Researcher: The target is the CRISPR-associated endonuclease Cas2 from Burkholderiales: MSLHANARWLVTYDIADPRRLARVFKFLKKQGVPVQYSVFQVDASAAKTGNLMVQMAKLIDADADDVRAYRLPENTWKTTLGAGILPEGVLVTAKDLL

The starting minibinder is: DLEEDKETLIEMFRLAAARYRELAEKRRRGELTEEEAREMARLRRHMGATLRHLREILRATGEEETDPDFAELIRIFENLP

Backbone model:
């Protein structure tokens, strides 16, 4: 994988101190979108993501906190209405695609 | 700026509450692990701290008694399972 090619990352965190937690959350809000508690999706190159992790290291207490980044495959499944339901009027079947 | 911090804290609280309720359902079904029980305790701590932080912001702007989001978050926190 090229260091400069964009990829999708899940950034997870487990922060012990509430003030540090708020700072980490606020930082990540500038970088991506929250997908669930303690997990953000960040769309960035590996180089950019590495730089984000270095910046986060300055916000955390390495003895108490944990922050990680996981690269997602390009063909990640997604659901069109959260619960796997397609929106009305957007029905996708094999027949609709032909 | 100050409005951005408020919205960030509200979002942070809502995400934590959603996860907490999910784990509370697992607890009700007898499926909660010890790790998940520790997670529930952390979530409650983080939600409480987030509300305290939000209260500080609202007091600085004189809006604590009138902000509907804050009132709703307090109600959610007080009624956590």
């Amino acid at each position: 994988m090229s260091l400069h090619a964009n990829a999708r990352w899940l950034v997870t965190y487990d922060i012990a101190d509430p003030r540090r937690l708020a700072r980490v959350f606020k930082f990540l809000k500038k970088q991506g979108v929250p997908v669930q508690y303690s997990v953000f999706q960040v769309d960035a190159s590996a180089a950019k993501t590495g730089n984000l992790m270095v910046q986060m290291a300055k916000l955390i207490d390495a003895d108490a906190d944990d922050v990680r980044a996981y690269r997602l495959p390009e063909n990640t499944w997604k659901t069109t209405l959260g619960a796997g339901i397609l929106p009305e009027g957007v029905l996708v079947t094999a027949k609709d695609l032909l | 700026d100050l409005e951005e911090d408020k919205e960030t804290l509200i979002e942070m609280f809502r995400l934590a509450a959603a996860r907490y309720r999910e784990l509370a359902e697992k607890r009700r079904r007898g499926e909660l692990t010890e790790e998940e029980a520790r997670e529930m305790a952390r979530l409650r701590r983080h939600m409480g701290a987030t509300l305290r932080h939000l209260r500080e912001i609202l007091r600085a702007t004189g809006e604590e008694e009138t902000d509907p989001d804050f009132a709703e978050l307090i109600r959610i926190f007080e009624n956590l399972p």

Modeller: All structures and outcomes here are computed predictions, not laboratory measurements.

Researcher: The first design has M12E and E56S. Binder Met12 rests on target Ala22 and Phe25, while Glu56 grazes target Arg19. What happens?

Modeller: The pair is computed to be unfavorable, so the starting design remains the current lead. No reliable binding pose emerges. Placing a charge beside the target's Phe25 ring may be costly.

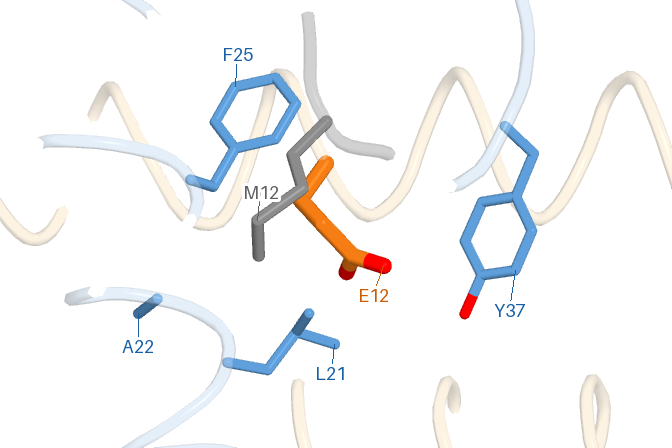
M12E near target Leu21, Ala22, Phe25 and Tyr37, with the old side chain gray, the new orange and target residues blue. Only one of the repeated predictions is pictured each time, with dashes for its possible hydrogen bonds; only those that persist from model to model count as bonds in the text.

Researcher: What about E11I, A16V, H46E and A49D? Binder Glu11 touches target Phe25 and salt-bridges Lys29. Binder Ala16 meets target Tyr37, His46 touches target Leu21 and hydrogen-bonds to Tyr37, and Ala49 meets target Pro18.

Modeller: These are computed to be neutral and are not kept. Ile11 loses the salt bridge, but Glu46 keeps the hydrogen bond, and Val16 and Asp49 retain their neighbors. Enough of the interface probably survives.

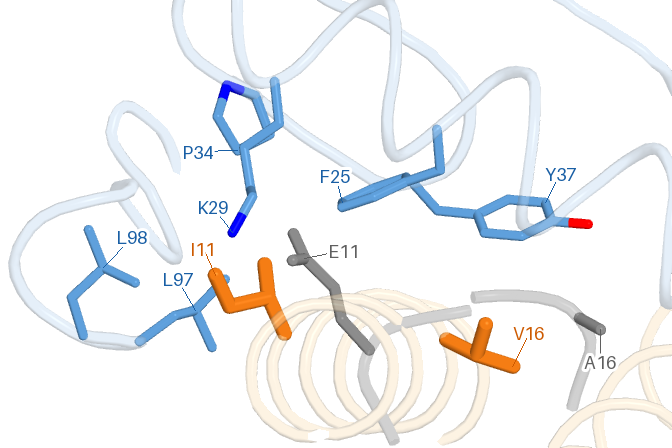
E11I and A16V with target Phe25, Lys29, Pro34 and Tyr37.

Researcher: And M12V, A16F, R42Y and A49I? Binder Met12, Ala16 and Ala49 cover target Ala22, Phe25, Tyr37 and Pro18, and Arg42 pairs with target Asp14.

Modeller: The computed result is unfavorable, and the binder's placement becomes uncertain. Losing the charge pair or crowding target Tyr37 could be responsible.

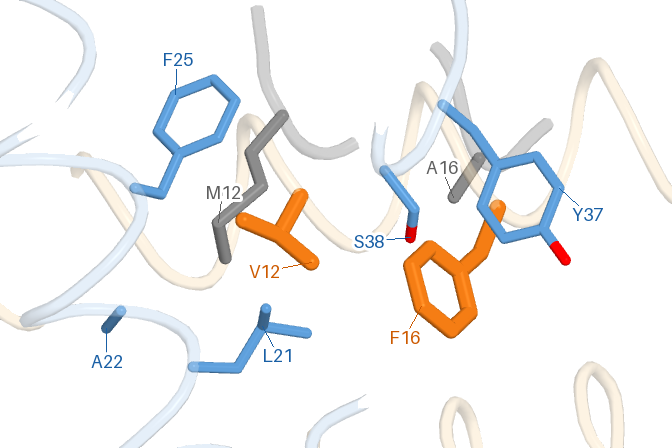
M12V and A16F among target Leu21, Ala22, Phe25 and Tyr37.

Researcher: Next are M12I and H53Y. Binder Met12 lies against target Ala22 and Phe25, and His53, on the second helix, has no stable partner.

Modeller: This design is computed to be strongly favorable and becomes the current lead. Ile12 nestles among target Leu21, Phe25 and Tyr37, while Tyr53 reaches target Pro18 and Arg19. The binder's own Arg19 trades target Tyr37 for a hydrogen bond to Gln36. Better nonpolar packing from both helices is a likely reason, though neither substitution can be credited alone.

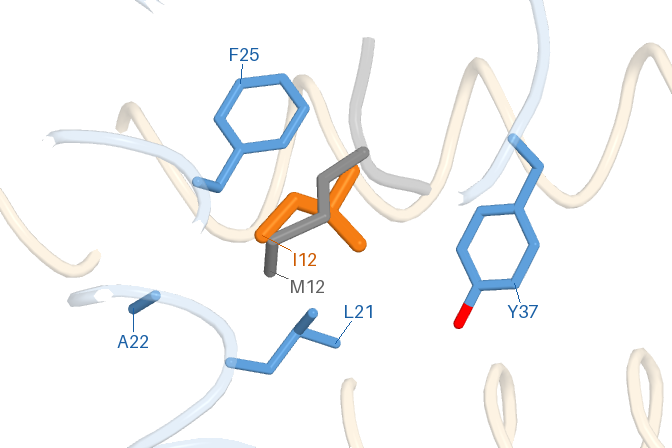
M12I with target Leu21, Ala22, Phe25 and Tyr37.

Researcher: From there, what do A16L and E22L do? Binder Ala16 touches target Tyr37, and Glu22 makes no lasting contact.

Modeller: They are computed to be strongly unfavorable. Leu16 still meets Tyr37, Leu22 finds no partner, and binder Arg19 loses target Gln36. Leucine may be too bulky at position 16.

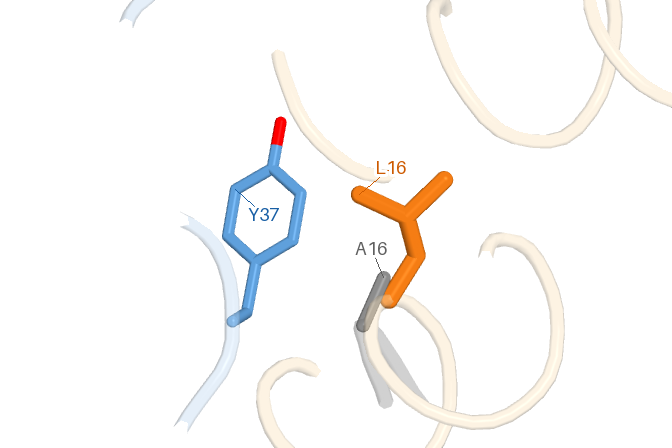
A16L beside target Tyr37.

Researcher: Consider E4F, I12A, L15H and L43M. Binder Glu4 pairs with target Lys26, while Ile12, Leu15 and Leu43 surround target Tyr37, the first two also touching Phe25.

Modeller: That set is computed to be highly unfavorable, with no dependable pose. Shrinking Ile12 and adding a polar histidine nearby plausibly undermines the hydrophobic center.

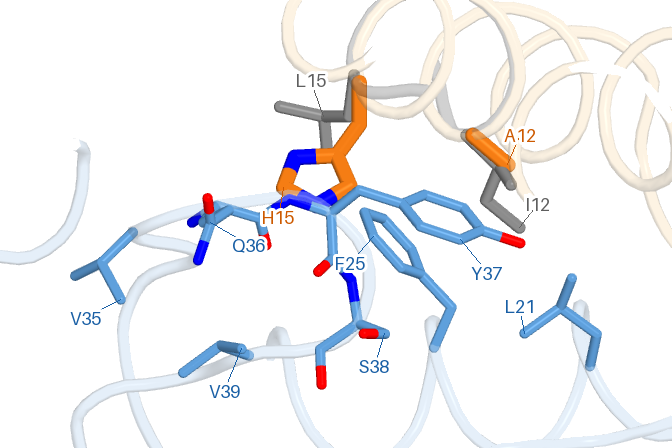
I12A and L15H, overlaid on the earlier pose, near target Leu21, Phe25 and Tyr37.

Researcher: How about D1F, D5G, L15I and E56R? Binder Asp1 is unengaged, Asp5 pairs with target Arg23 and Lys26, Leu15 touches target Phe25 and Tyr37, and Glu56 pairs with target Arg19.

Modeller: Together they are computed to be unfavorable. Ile15 keeps both aromatic neighbors and Phe1 adds no contact, but the salt bridges disappear. Arg56 may also be repelled by target Arg19.

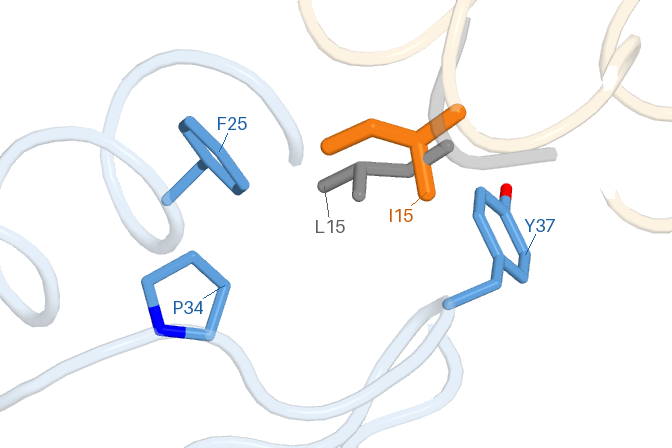
L15I with target Phe25, Pro34 and Tyr37.

Researcher: What follows from E4H, D5N, E11D and E56W? These binder acids form salt bridges with target Arg19, Arg23, Lys26 and Lys29.

Modeller: The effect is computed to be very unfavorable, and no clear binding arrangement remains. Removing three acids and shortening another probably spoils the match to the target's positively charged helix.

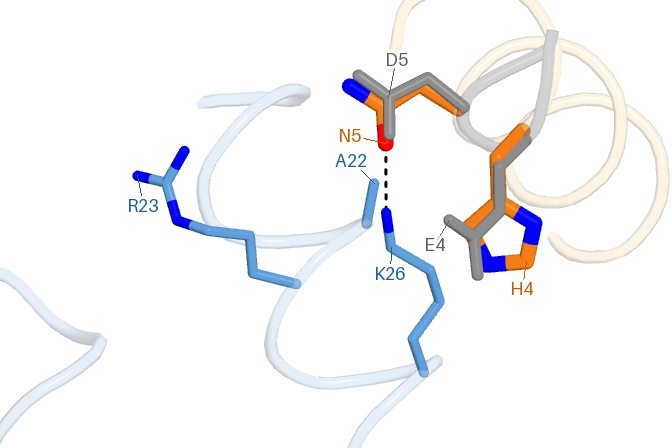
D5N and E4H near target Ala22, Arg23 and Lys26.

Researcher: And E11Y with A49P? Binder Glu11 contacts target Phe25 and pairs with Lys29, while Ala49 only brushes target Pro18.

Modeller: This is computed to be neutral, so the current lead stands. Tyr11 keeps Phe25 without the salt bridge, Pro49 settles against Pro18, and binder Arg19 loses target Gln36. The added packing may offset the lost polar contacts.

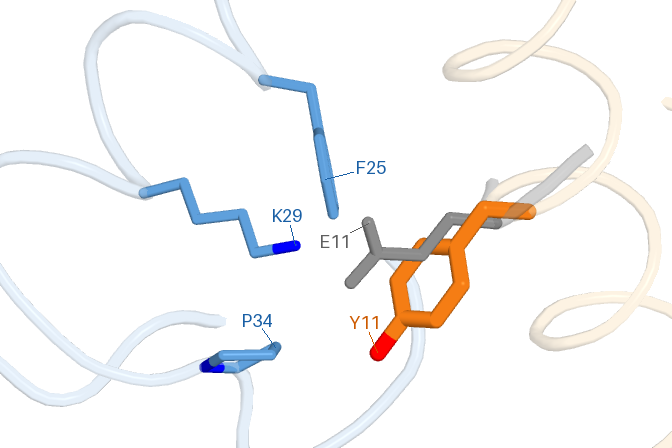
E11Y with target Phe25, Lys29 and Pro34.

Researcher: Take D1P, E4Q, D5K and R19L. Binder Asp1 is free, Glu4 and Asp5 pair with target Lys26, Asp5 also with Arg23, and binder Arg19 hydrogen-bonds to target Gln36.

Modeller: The computed outcome is essentially unchanged, and nothing carries forward. Those salt bridges and the hydrogen bond vanish, though Leu19 still touches Gln36. This suggests that the charge pairs near the binder's N-terminus are dispensable, perhaps because water competes for them.

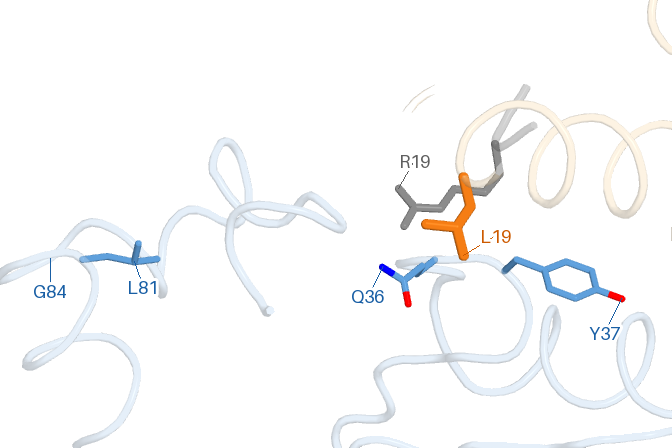
R19L near target Gln36, Tyr37, Leu81 and Gly84.

Researcher: What of R19H and H46Y? Binder Arg19 hydrogen-bonds to target Gln36, and His46 to target Tyr37.

Modeller: That pairing is computed to be unfavorable. His19 moves against Tyr37 and Tyr46 against target Pro18 and Leu21, with both hydrogen bonds gone. Binder Tyr53 loses Pro18 and Glu56 its salt bridge, so the larger ring at 46 may disturb the second helix's fit.

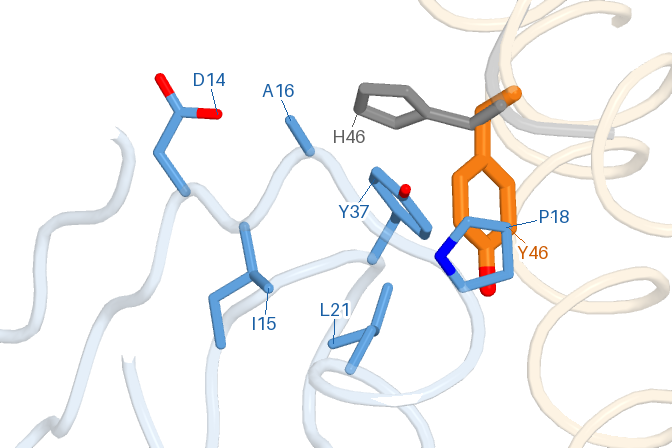
H46Y among target Asp14, Pro18, Leu21 and Tyr37.

Researcher: Then L15Q and Y53W? Binder Leu15 lies on target Phe25 and Tyr37, and Tyr53 on target Pro18 and Arg19.

Modeller: These are computed to be strongly unfavorable. Gln15 retains only Phe25. Trp53 keeps both neighbors, yet binder Glu56 loses target Arg19 and binder Arg19 loses target Gln36. A polar amide beside the aromatic patch, or tryptophan's bulk, could explain it.

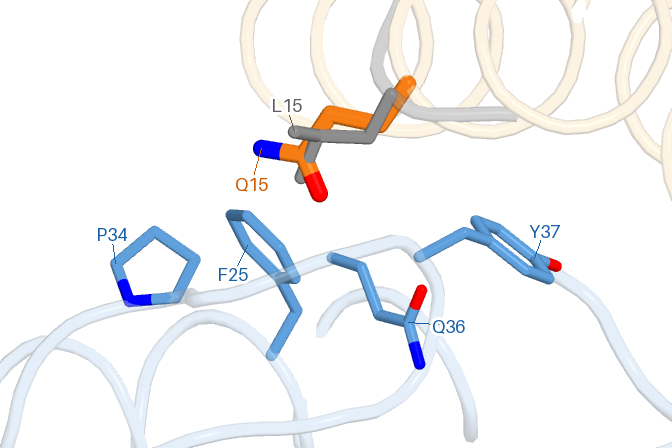
L15Q with target Phe25, Pro34, Gln36 and Tyr37.

Researcher: How do H46D and A49Y fare? Binder His46 touches and hydrogen-bonds to target Tyr37, and Ala49 skims target Pro18.

Modeller: They are computed to be favorable, and both join the current lead. Asp46 preserves the hydrogen bond, as suits a carboxylate facing a tyrosine hydroxyl. Tyr49 spreads over target Ala16, Asp17, Pro18 and Leu21 and hydrogen-bonds to the backbone of target Ile15. Either the acid or the wider coverage might supply the gain.

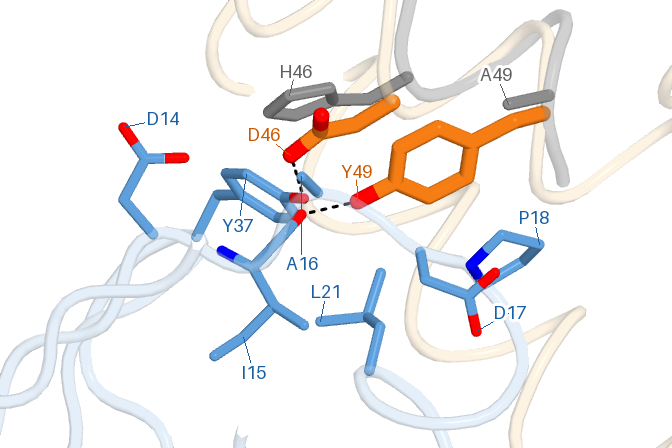
A49Y and H46D beside target Ile15, Ala16, Asp17, Pro18, Leu21 and Tyr37.

Researcher: Now A16I and T50V. Binder Ala16 meets target Tyr37, and Thr50 lightly contacts target Pro18 and Leu21.

Modeller: The design is computed to be highly unfavorable. Ile16 stays on Tyr37 and Val50 grazes Leu21. Despite some gains elsewhere, binder Tyr49 loses its backbone hydrogen bond and part of its packing. As with leucine, extra bulk at 16 may alter how the binder sits.

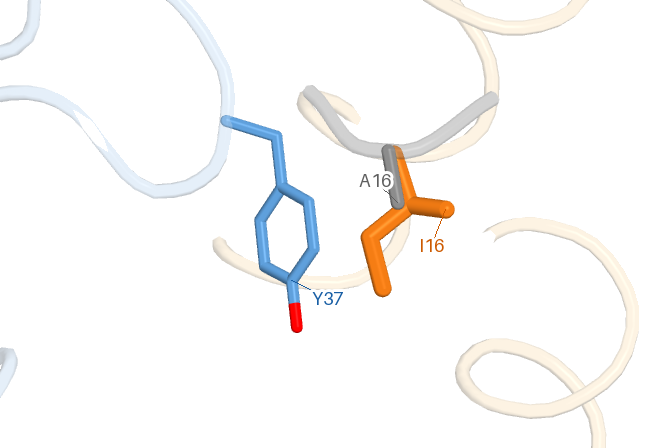
A16I next to target Tyr37.

Researcher: What about E22Q and R42L? Binder Glu22 has no regular partner, while Arg42 now hydrogen-bonds to target Ser38.

Modeller: Their computed effect is strongly unfavorable. Neither new residue engages the target, and binder Tyr49 loses its hold on target Ile15, Asp17 and Leu21. Arginine's long polar side chain may anchor the second helix in a way leucine cannot.

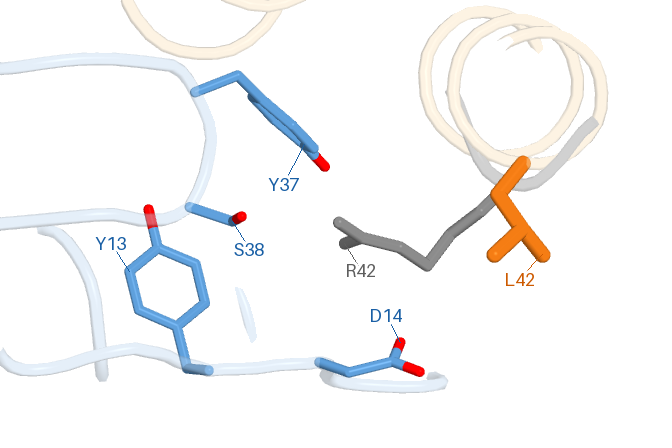
R42L near target Tyr13, Asp14, Tyr37 and Ser38.

Researcher: Consider K6R, L15A, R44V and Y49G. Binder Lys6 and Arg44 lack steady partners. Leu15 touches target Phe25, Pro34 and Tyr37, and Tyr49 contacts target Ile15 through Pro18, plus Leu21.

Modeller: This combination is computed to be favorable, and all four enter the current lead. Ala15 and Gly49 hardly reach the target, and Arg6 and Val44 stay unengaged. Binder Ile12 and Arg19 gain contact with target Tyr37, and Glu11 with target Lys29. Smaller side chains might let the helices settle differently, but the contacts do not fully explain the result.

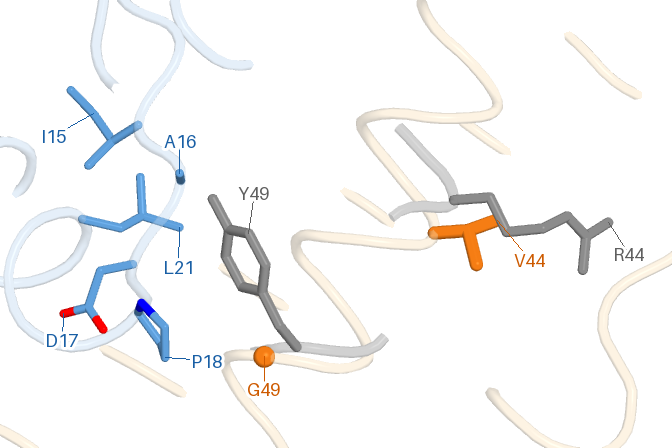
Y49G and R44V with target Ile15, Ala16, Asp17, Pro18 and Leu21.

Researcher: And E11D with G49W? Binder Glu11 lies against target Phe25 and Lys29, salt-bridging the latter, and Gly49 just reaches target Pro18.

Modeller: Those are computed to be very unfavorable. Asp11 keeps Phe25 and the salt bridge but loses packing against Lys29, while Trp49 covers target Ala16 and Pro18. The shorter acid or the large ring may fit poorly, though the contacts reveal little.

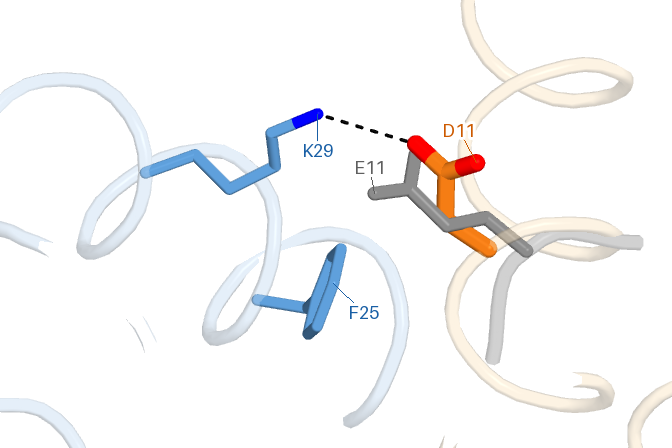
E11D beside target Phe25 and Lys29.

Researcher: What do E4S, R42T, R45L and E56M give? Binder Glu4 touches target Lys26, and Glu56 pairs with target Arg19. Binder Arg42 and Arg45 both pair with target Asp14, and Arg45 hydrogen-bonds to the target's Ile15 backbone.

Modeller: The set is computed to be strongly unfavorable, leaving no trustworthy pose. Stripping three salt bridges from the second helix probably removes much of what positions it.

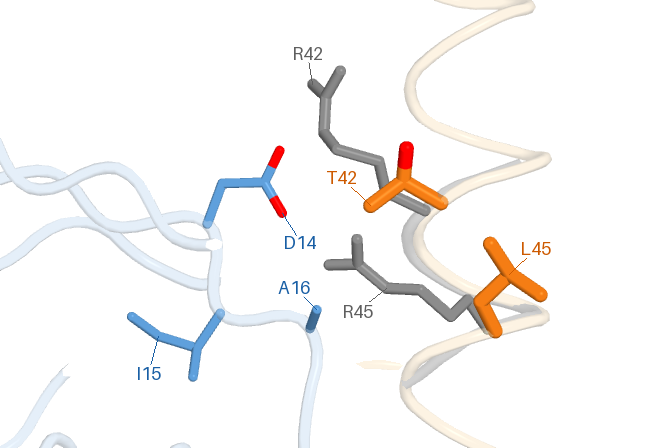
R45L and R42T, overlaid on the earlier pose, near target Asp14, Ile15 and Ala16.

Researcher: How about I12Y and L43Y? Binder Ile12 sits among target Leu21, Phe25 and Tyr37, and binder Leu43 also meets Tyr37.

Modeller: The two are computed to be highly unfavorable. Both tyrosines keep those neighbors and Tyr12 adds target Tyr13, but the binder shifts. Its Arg19 loses Tyr37, and its Arg45 loses the backbone hydrogen bond. The rings likely overfill the space.

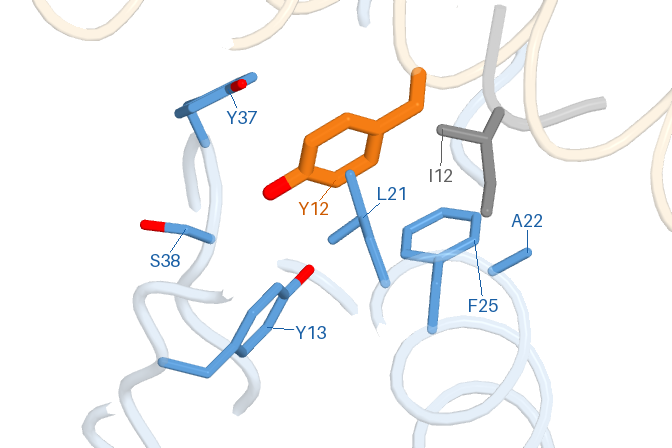
I12Y among target Tyr13, Leu21, Phe25 and Tyr37.

Researcher: Which design comes out best overall?

Modeller: The one carrying K6R, M12I, L15A, R44V, H46D, A49G and H53Y. It is computed to be far more favorable than the start, with a confidently predicted interface: DLEEDRETLIEIFRAAAARYRELAEKRRRGELTEEEAREMARLVRDMGGTLRYLREILRATGEEETDPDFAELIRIFENLP

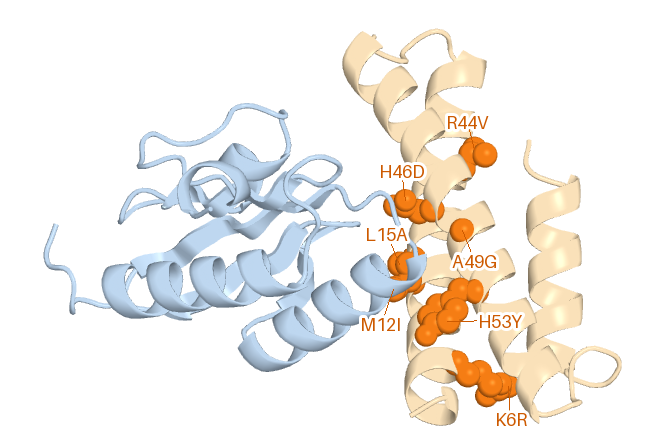
The final complex, with the target pale blue, the binder pale orange and side chains that differ from the start as orange spheres.

Researcher: So what does this target want from a binder?

Modeller: The substitutions come in groups, so individual preferences are inferences. The predictions favor a medium-sized hydrophobic center: binder Ile12 against target Leu21, Phe25 and Tyr37, with a small Ala16 and an aliphatic Leu43 flanking Tyr37. Along the second helix, they favor Arg42 and Arg45 facing target Asp14, a compact acceptor such as Asp46 for target Tyr37, Tyr53 over target Pro18 and Arg19, and Glu56 pairing with that arginine.

Binder Glu11 spans target Phe25 and Lys29, though isoleucine and tyrosine appear tolerated there. The acids at 4 and 5 seem optional, and positions 15 and 49 can be small. The predictions argue against charged, smaller or aromatic residues at 12, anything larger than valine at 16, polar residues at 15, aspartate at 11, and removing the charges at 42 and 56.